Client: The target is a DUF695 domain-containing protein from Portibacter, possibly just one domain of it.

Target sequence: MLISCTSVFSQSATGTDSSSKVPVTFLISEDDNAYGELVGNTTTSLLDVCDDAMDVAYKKWIYMLADMEEEAEAIGFDIKGLKIWINFFWNSDGSIDHIVYYPKPNSKNIEYKDFTKFLDHFAETYVLDVKAESSFAHYGSASFPTFVAQMFPERNKE

Starting minibinder: MVKFTKKDLKFVDSVIEEVKEDLEHMYKTKYKLISLEQKKTKNPRFKAFEAKLESEDGDIYVVKILLIKTEDDEGKVKLFPNVQLQKL

Here is the predicted structure of the unmutated complex.
Amino acid sequence: MLISCTSVFSQSATGTDSSSKVPVTFLISEDDNAYGELVGNTTTSLLDVCDDAMDVAYKKWIYMLADMEEEAEAIGFDIKGLKIWINFFWNSDGSIDHIVYYPKPNSKNIEYKDFTKFLDHFAETYVLDVKAESSFAHYGSASFPTFVAQMFPERNKE
Amino acid sequence: MVKFTKKDLKFVDSVIEEVKEDLEHMYKTKYKLISLEQKKTKNPRFKAFEAKLESEDGDIYVVKILLIKTEDDEGKVKLFPNVQLQKL
Repeated sequence: MLISCTSVFSQSATGTDSSSKVPVTFLISEDDNAYGELVGNTTTSLLDVCDDAMDVAYKKWIYMLADMEEEAEAIGFDIKGLKIWINFFWNSDGSIDHIVYYPKPNSKNIEYKDFTKFLDHFAETYVLDVKAESSFAHYGSASFPTFVAQMFPERNKE
Repeated sequence: MVKFTKKDLKFVDSVIEEVKEDLEHMYKTKYKLISLEQKKTKNPRFKAFEAKLESEDGDIYVVKILLIKTEDDEGKVKLFPNVQLQKL
């Protein structure tokens, strides 16, 4: 079953591992070329999808981070104290295509391979409440806890 | 209604400095602030800002900041920044 590496080569018209198959989730330093390709291929932002309304885009972003926080708690994965730069790449239907992240210097230390696995888990089923004409991306800060109840008390009324 | 103060505006400067330090750490190059602009928001609890940071190599990051000002149950005021980055 090492055939997936061979499949990666056959799935690329011009490249090797970096151009033929990009992991769903990775730490930015693990694959700088893959990150560059994702950025170059995704020219639409979440802000663009939200008609340049920063408050609308930010609310969708924080709601997703809060949903992520709730999922981490549900499975017993402690992410409190994490502070990260995180880049989400979504398909037009709001499903997650890729997540690329970089922990901030003052972030709590955890095993990054465990956080990558958590993000892969989150990406399997999460769908952002957005519909777009193309894939889109957002590069934002994330801190846990999110404090979403203080920022958006109306969320709990949904 | 919670109002934004001069201290809150000074907080934007600290947010920008933190972003600058993070980018310098991430990319191993110096950045400088080349512009800062406040953007309109409808909700009085929000203030939006757009800054541009330029590296020595000429790369530019647009830094979009939304500040959310709240008051907790004890009457303490809290200010929550959200920062979005866009490389030009």

Consultant: All structures and binding verdicts here come from calculation, not experiment.

Client: The first candidate changes the binder's fourth strand with Pro81→Ala and Gln84→Arg. How does it fare?

Consultant: It is predicted to bind worse than the starting design, which remains the reference. Binder position 81 has no lasting target contact as proline or alanine, and Arg84 rests against target His138 just as glutamine does. Binder Lys78 even gains a hydrogen bond to target Gln150. These contacts don't explain the decline, and neither change can be singled out.

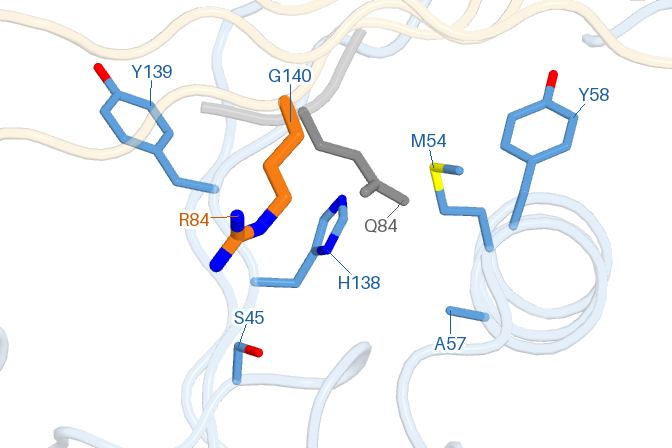
Gln84→Arg with target residues including Tyr58, His138 and Tyr139; the old side chain is gray, the new one orange and the target's residues blue. Each close-up shows one of several predicted models, with close polar atoms joined by dashes; the text follows the consensus of the predictions, so the two can differ.

Client: What about Lys64→Arg, in the binder's third strand?

Consultant: Predicted binding is improved, so this becomes the reference. Lysine lies against target Leu47 and Met54. Arginine keeps Leu47, gives up Met54 and forms a backbone hydrogen bond with target Tyr58, while binder Thr70 now meets target Gln150. The charge is the same, so arginine's longer reach and broader tip may simply fit this surface better.

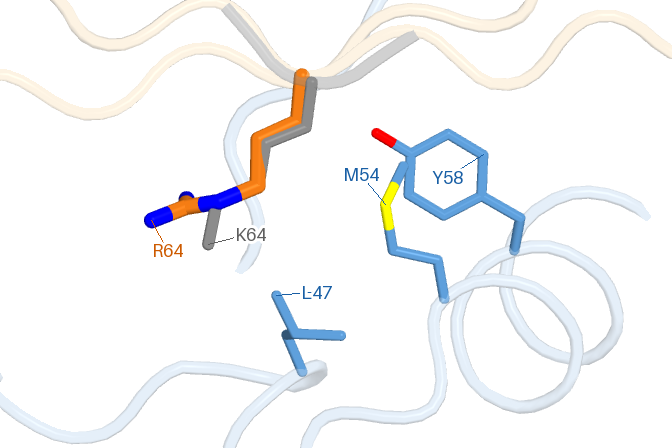
Lys64→Arg beside target Leu47, Met54 and Tyr58.

Client: Building on Arg64, what do Ile16→Val and Lys78→Glu do?

Consultant: Predicted binding is unchanged, and neither is kept. Binder position 16, in the first helix, makes no persistent target contact either way. Position 78, in the fourth strand, only grazes target Gln150 before and after, which probably explains why reversing its charge matters so little.

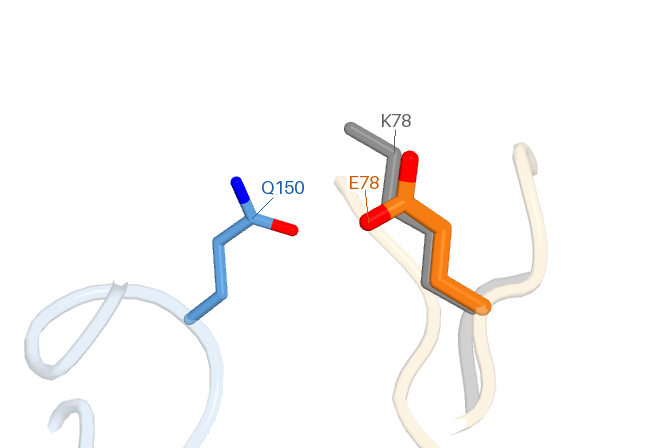
Lys78→Glu near target Gln150.

Client: And His25→Asp, in the binder's first helix?

Consultant: The calculation rates it level with the reference, so histidine stays. Histidine hydrogen-bonds to target Tyr102 and leans on both that residue and Pro105. Aspartate preserves only the hydrogen bond, suggesting that the ring's extra contact is dispensable.

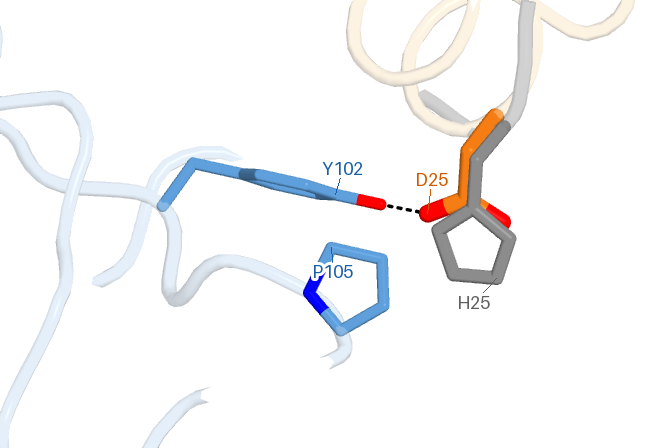
His25→Asp with target Tyr102 and Pro105.

Client: How does Asp22→Tyr do, in the same helix?

Consultant: It is predicted to bind about as well and isn't adopted. Aspartate touches and hydrogen-bonds to target Trp85. Tyrosine loses that bond but spreads across target Trp85, Tyr102 and Tyr139, hydrogen-bonding to the last. Binder Glu18 gains a salt bridge with target Lys104 and binder Met26 reaches target Ile28, while binder His25 leaves target Pro105. The gains and losses may cancel.

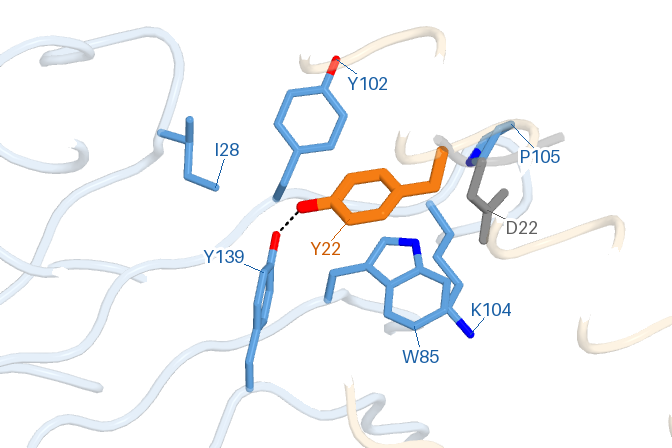
Asp22→Tyr among target residues including Trp85, Tyr102 and Tyr139.

Client: What happens with Arg64→Asp in the third strand?

Consultant: Predicted binding is sharply reduced, so arginine stays. Aspartate touches target Met54 but loses the Leu47 contact and the backbone hydrogen bond with Tyr58. Binder Val83 and Gln84 also lose backbone hydrogen bonds, to target Ser141 and Tyr58 respectively. Lysine and arginine both offer a long hydrocarbon stem and a positive tip, so a short acid probably lacks the reach, the right charge or both.

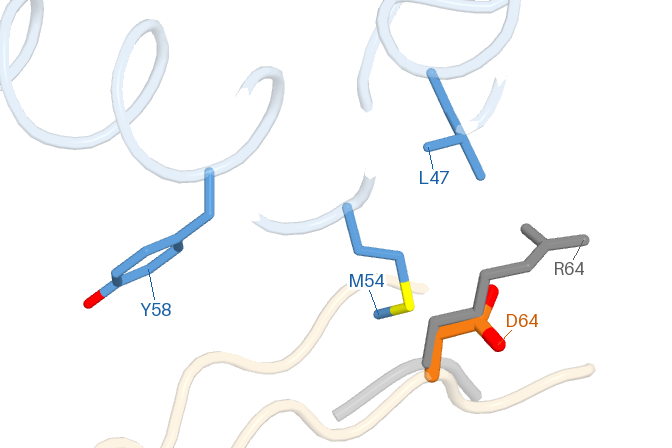
Arg64→Asp beside target Leu47, Met54 and Tyr58.

Client: Suppose the binder takes Tyr61→Met in its third strand and Phe80→Trp in its fourth?

Consultant: The prediction hardly moves, and the reference stands. Methionine drops the tyrosine's faint contact with target Tyr139. Tryptophan covers target Phe147, Gln150 and Met151 as phenylalanine does, so this patch seems to accept a larger ring. Elsewhere, binder Tyr27 gains a hydrogen bond to target Tyr139, while binder Thr70, Asn82 and Val83 give up contacts.

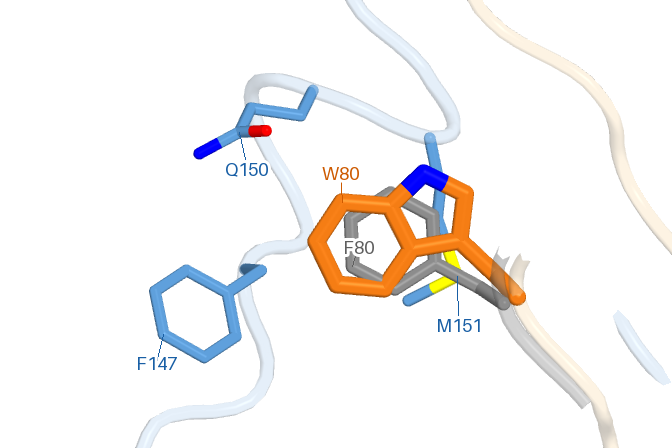
Phe80→Trp against target Phe147, Gln150 and Met151.

Client: How about Thr70→Arg with Leu85→Val, again in the third and fourth strands?

Consultant: The calculation disfavors the pair, and both are dropped. Binder position 70 trades target Gln150 for Pro153. Val85 retains leucine's contacts with target Trp85 and Tyr139, including the backbone pairing with Tyr139, but binder Val83 loses its hydrogen bond to target Ser141. The shorter valine may fill the space between the rings less well, though Arg70 could equally be responsible.

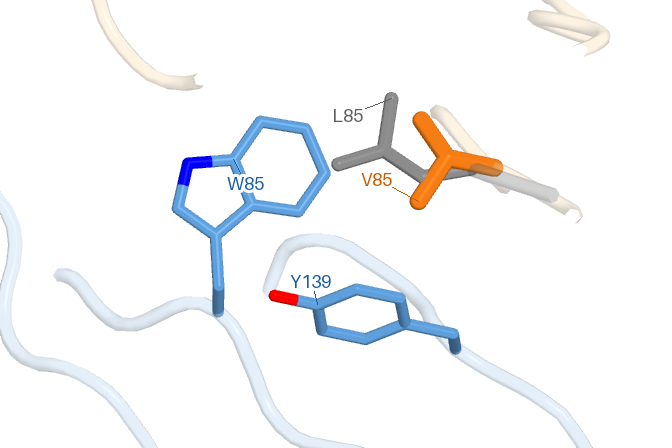
Leu85→Val with target Trp85 and Tyr139.

Client: What if binder Asp22→Ser is combined with Leu85→Ser?

Consultant: That candidate is predicted to bind far worse and is set aside. Ser22 still touches and hydrogen-bonds to target Trp85. Binder Ser85 holds on to target Tyr139 but no longer reaches the tryptophan. Binder Glu18, Met26 and Gln84 gain contacts, while His25 and Val83 lose some. Removing a hydrophobic side chain from an aromatic patch is a plausible cause, but this pairing doesn't isolate it.

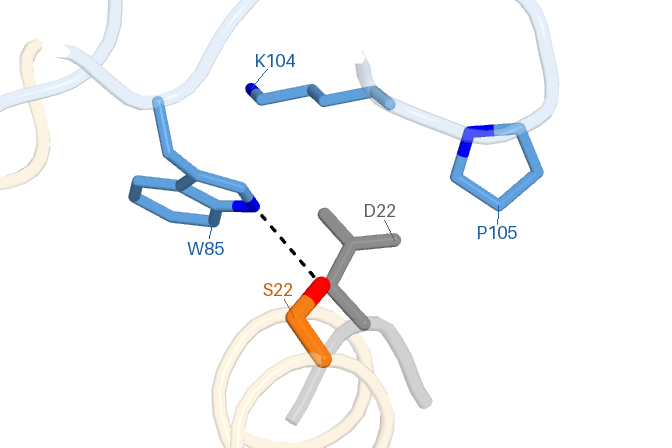
Asp22→Ser near target Trp85, Lys104 and Pro105.

Client: Does Glu18→Asp, in the binder's first helix, make a difference?

Consultant: Predicted binding stays where it is, and so does the reference. Neither acid holds a stable contact with the target, so shortening the side chain apparently costs nothing.

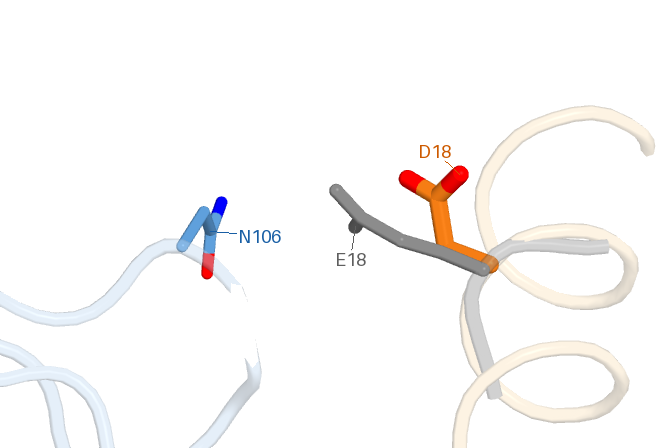
Glu18→Asp with target Asn106.

Client: And Phe80→Leu, in the fourth strand?

Consultant: Here predicted binding is reduced, so phenylalanine is retained. Leucine still meets target Phe147 and Met151 but loses Gln150, although binder Arg45 and Thr70 gain hydrogen bonds to that residue's backbone. Since the tryptophan-bearing candidate holds level, I infer that this patch prefers a broad aromatic face to a smaller branched chain.

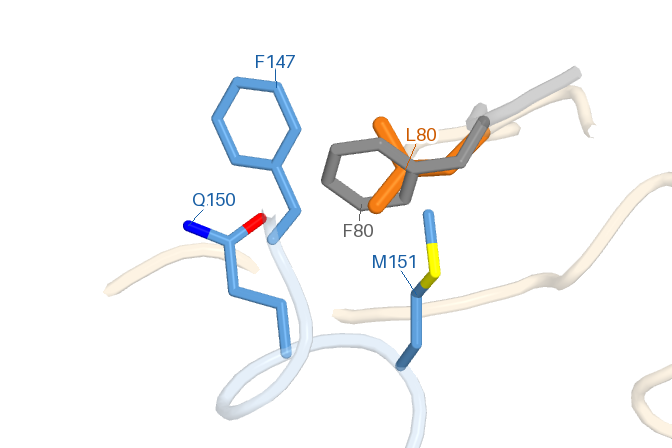
Phe80→Leu against target Phe147, Gln150 and Met151.

Client: What comes of His25→Asp together with Asn82→Ala in the fourth strand?

Consultant: Predicted binding is essentially the same, and neither is carried forward. Binder Asp25 keeps the hydrogen bond to target Tyr102 and the contact with Pro105. Asparagine touches target Tyr58 and Ile62, whereas alanine reaches only Tyr58. The third strand's contacts also shuffle, with gains at binder Leu66, losses at Arg64 and Thr70, and an exchange at Ile68. Asparagine's polar group seems to contribute little.

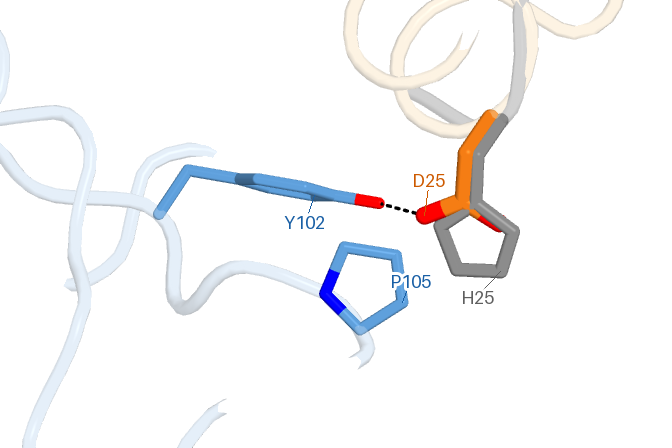
His25→Asp, as paired with Asn82→Ala, beside target Tyr102 and Pro105.

Client: What does Ile65→Val do in the third strand?

Consultant: The calculation shows no real preference, so isoleucine remains. Both side chains merely brush target Met54 and Tyr58. Binder Lys78 gains a hydrogen bond to target Gln150 and binder Val83 loses its bond to target Ser141, so losing that bond need not mean a worse prediction.

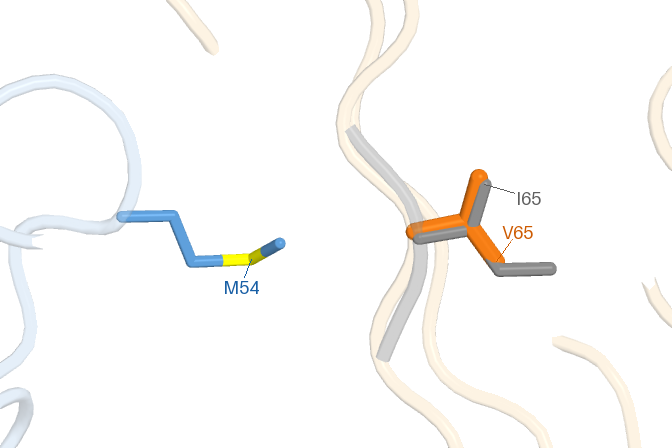
Ile65→Val near target Met54.

Client: How does binder Leu85→Phe compare, on its own?

Consultant: It is predicted to bind worse, and leucine stays. Phenylalanine keeps the contacts with target Trp85 and Tyr139 and the backbone pairing, so the contacts alone don't show why. With the valine and serine candidates also falling behind, leucine's size and shape may be what this site needs.

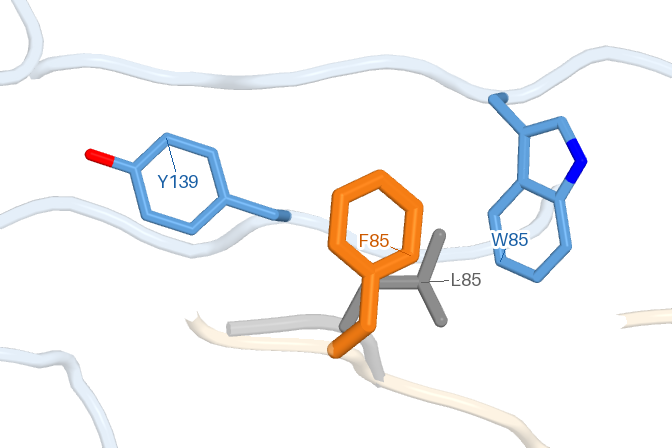
Leu85→Phe with target Trp85 and Tyr139.

Client: What about Ile65→Val plus Ile68→Trp, both in the third strand?

Consultant: This is strongly disfavored by the calculation, and the reference holds. Binder Val65 has no sustained target contact. Trp68 keeps isoleucine's partners, target Met151 and Phe152, and extends to Asp55 and Tyr58. Binder Leu66 gains target Met54, while binder Asn82 loses target Ile62. Because Ile65→Val alone is neutral, tryptophan is the likely cause, perhaps by crowding the interface despite touching more of it.

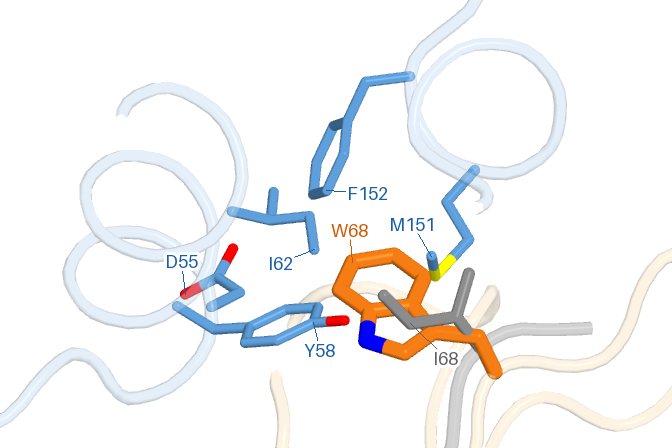
Ile68→Trp among target Asp55, Tyr58, Ile62, Met151 and Phe152.

Client: And Glu18→Arg, in the first helix?

Consultant: Predicted binding is unchanged, so glutamate stays. Arginine, like both acids, finds no regular partner on the target. This binder position appears indifferent to charge.

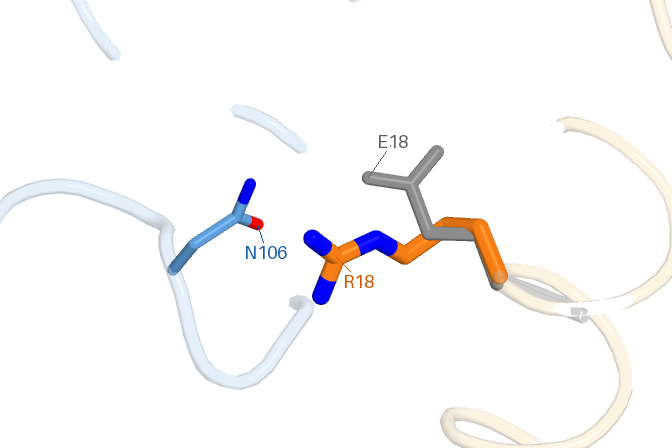
Glu18→Arg with target Asn106.

Client: How does Ile65→Tyr fare in the third strand?

Consultant: It comes out about even in the calculation and isn't kept. Tyrosine skims target Met54 and Tyr58 just as isoleucine does, although binder Gln84 loses its backbone hydrogen bond to Tyr58. With smaller and larger side chains both tolerated, position 65 probably carries little of the interface.

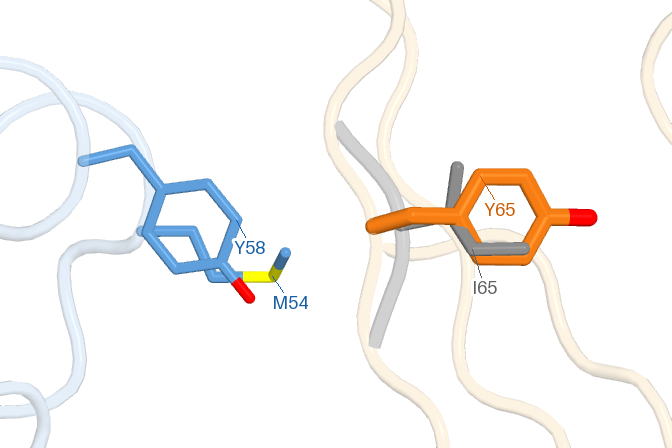
Ile65→Tyr near target Met54 and Tyr58.

Client: What about His25→Asp together with Asn82→Ile in the fourth strand?

Consultant: The calculation favors this candidate, which becomes the reference. Binder Asp25 keeps the Tyr102 hydrogen bond and Pro105 contact on the target, and adds a backbone hydrogen bond with Tyr102. Ile82 keeps asparagine's partners, target Tyr58 and Ile62, and also reaches Met151 and Phe152. Binder Gln84 gains a hydrogen bond to target Tyr58, while binder Arg64, Thr70 and Val83 lose contacts, including Arg64's bond to Tyr58.

His25→Asp is neutral alone and with Ala82, so isoleucine probably supplies the gain. It appears to fill a hydrophobic hollow that asparagine suits poorly and alanine is too small to span.

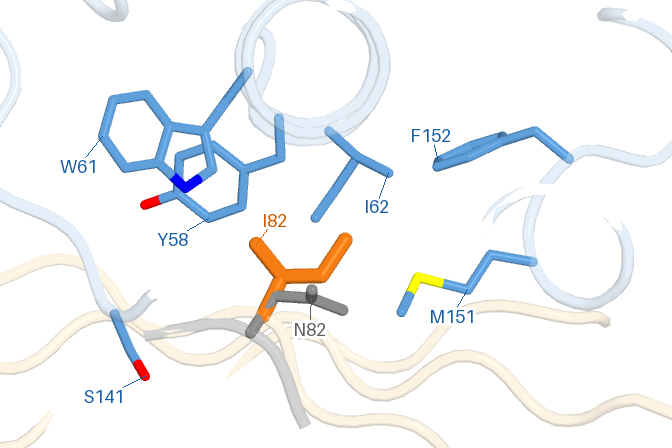
Asn82→Ile among target residues including Tyr58, Ile62, Met151 and Phe152.

Client: Which design is best overall?

Consultant: That last one, carrying His25→Asp, Lys64→Arg and Asn82→Ile. It is predicted to bind far better than the starting design, and its interface is modelled with confidence.

Final sequence: MVKFTKKDLKFVDSVIEEVKEDLEDMYKTKYKLISLEQKKTKNPRFKAFEAKLESEDGDIYVVRILLIKTEDDEGKVKLFPIVQLQKL

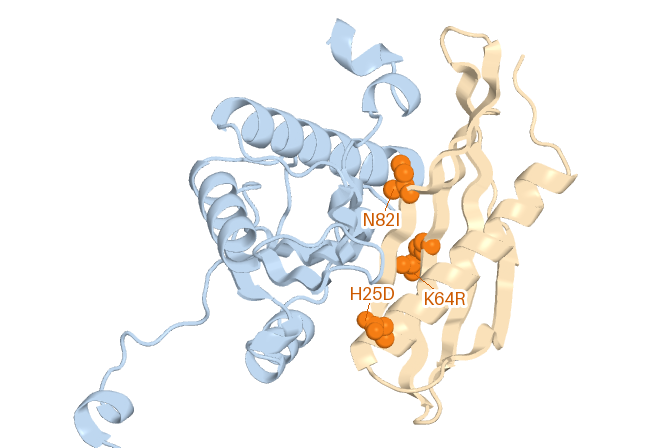
The whole final complex, with the target pale blue, the binder pale orange and side chains that differ from the start as orange spheres.

Client: So what does this target want from a binder?

Consultant: The predictions favor well-fitted hydrophobic side chains along the binder's third and fourth strands. Binder Ile82 spans target Tyr58, Ile62, Met151 and Phe152, with Ile68 sharing the last two. Position 80 does best with an aromatic ring against target Phe147, Gln150 and Met151, and position 64 with arginine beside target Leu47.

At the edge of the target's sheet, binder Val83 and Leu85 pair through their backbones with target Ser141 and Tyr139, and leucine is the preferred fit against target Trp85. The binder's first helix covers target Trp85 and Tyr102 using Val19, Asp22, Asp25 and Met26. Positions 22 and 25 tolerate other side chains that can hydrogen-bond, and peripheral positions 18 and 65 seem permissive.

The predictions argue against aspartate at binder position 64, tryptophan at 68, leucine at 80 and phenylalanine at 85, and less certainly against smaller residues at 85. Extra bulk is favored only where there appears to be room for it.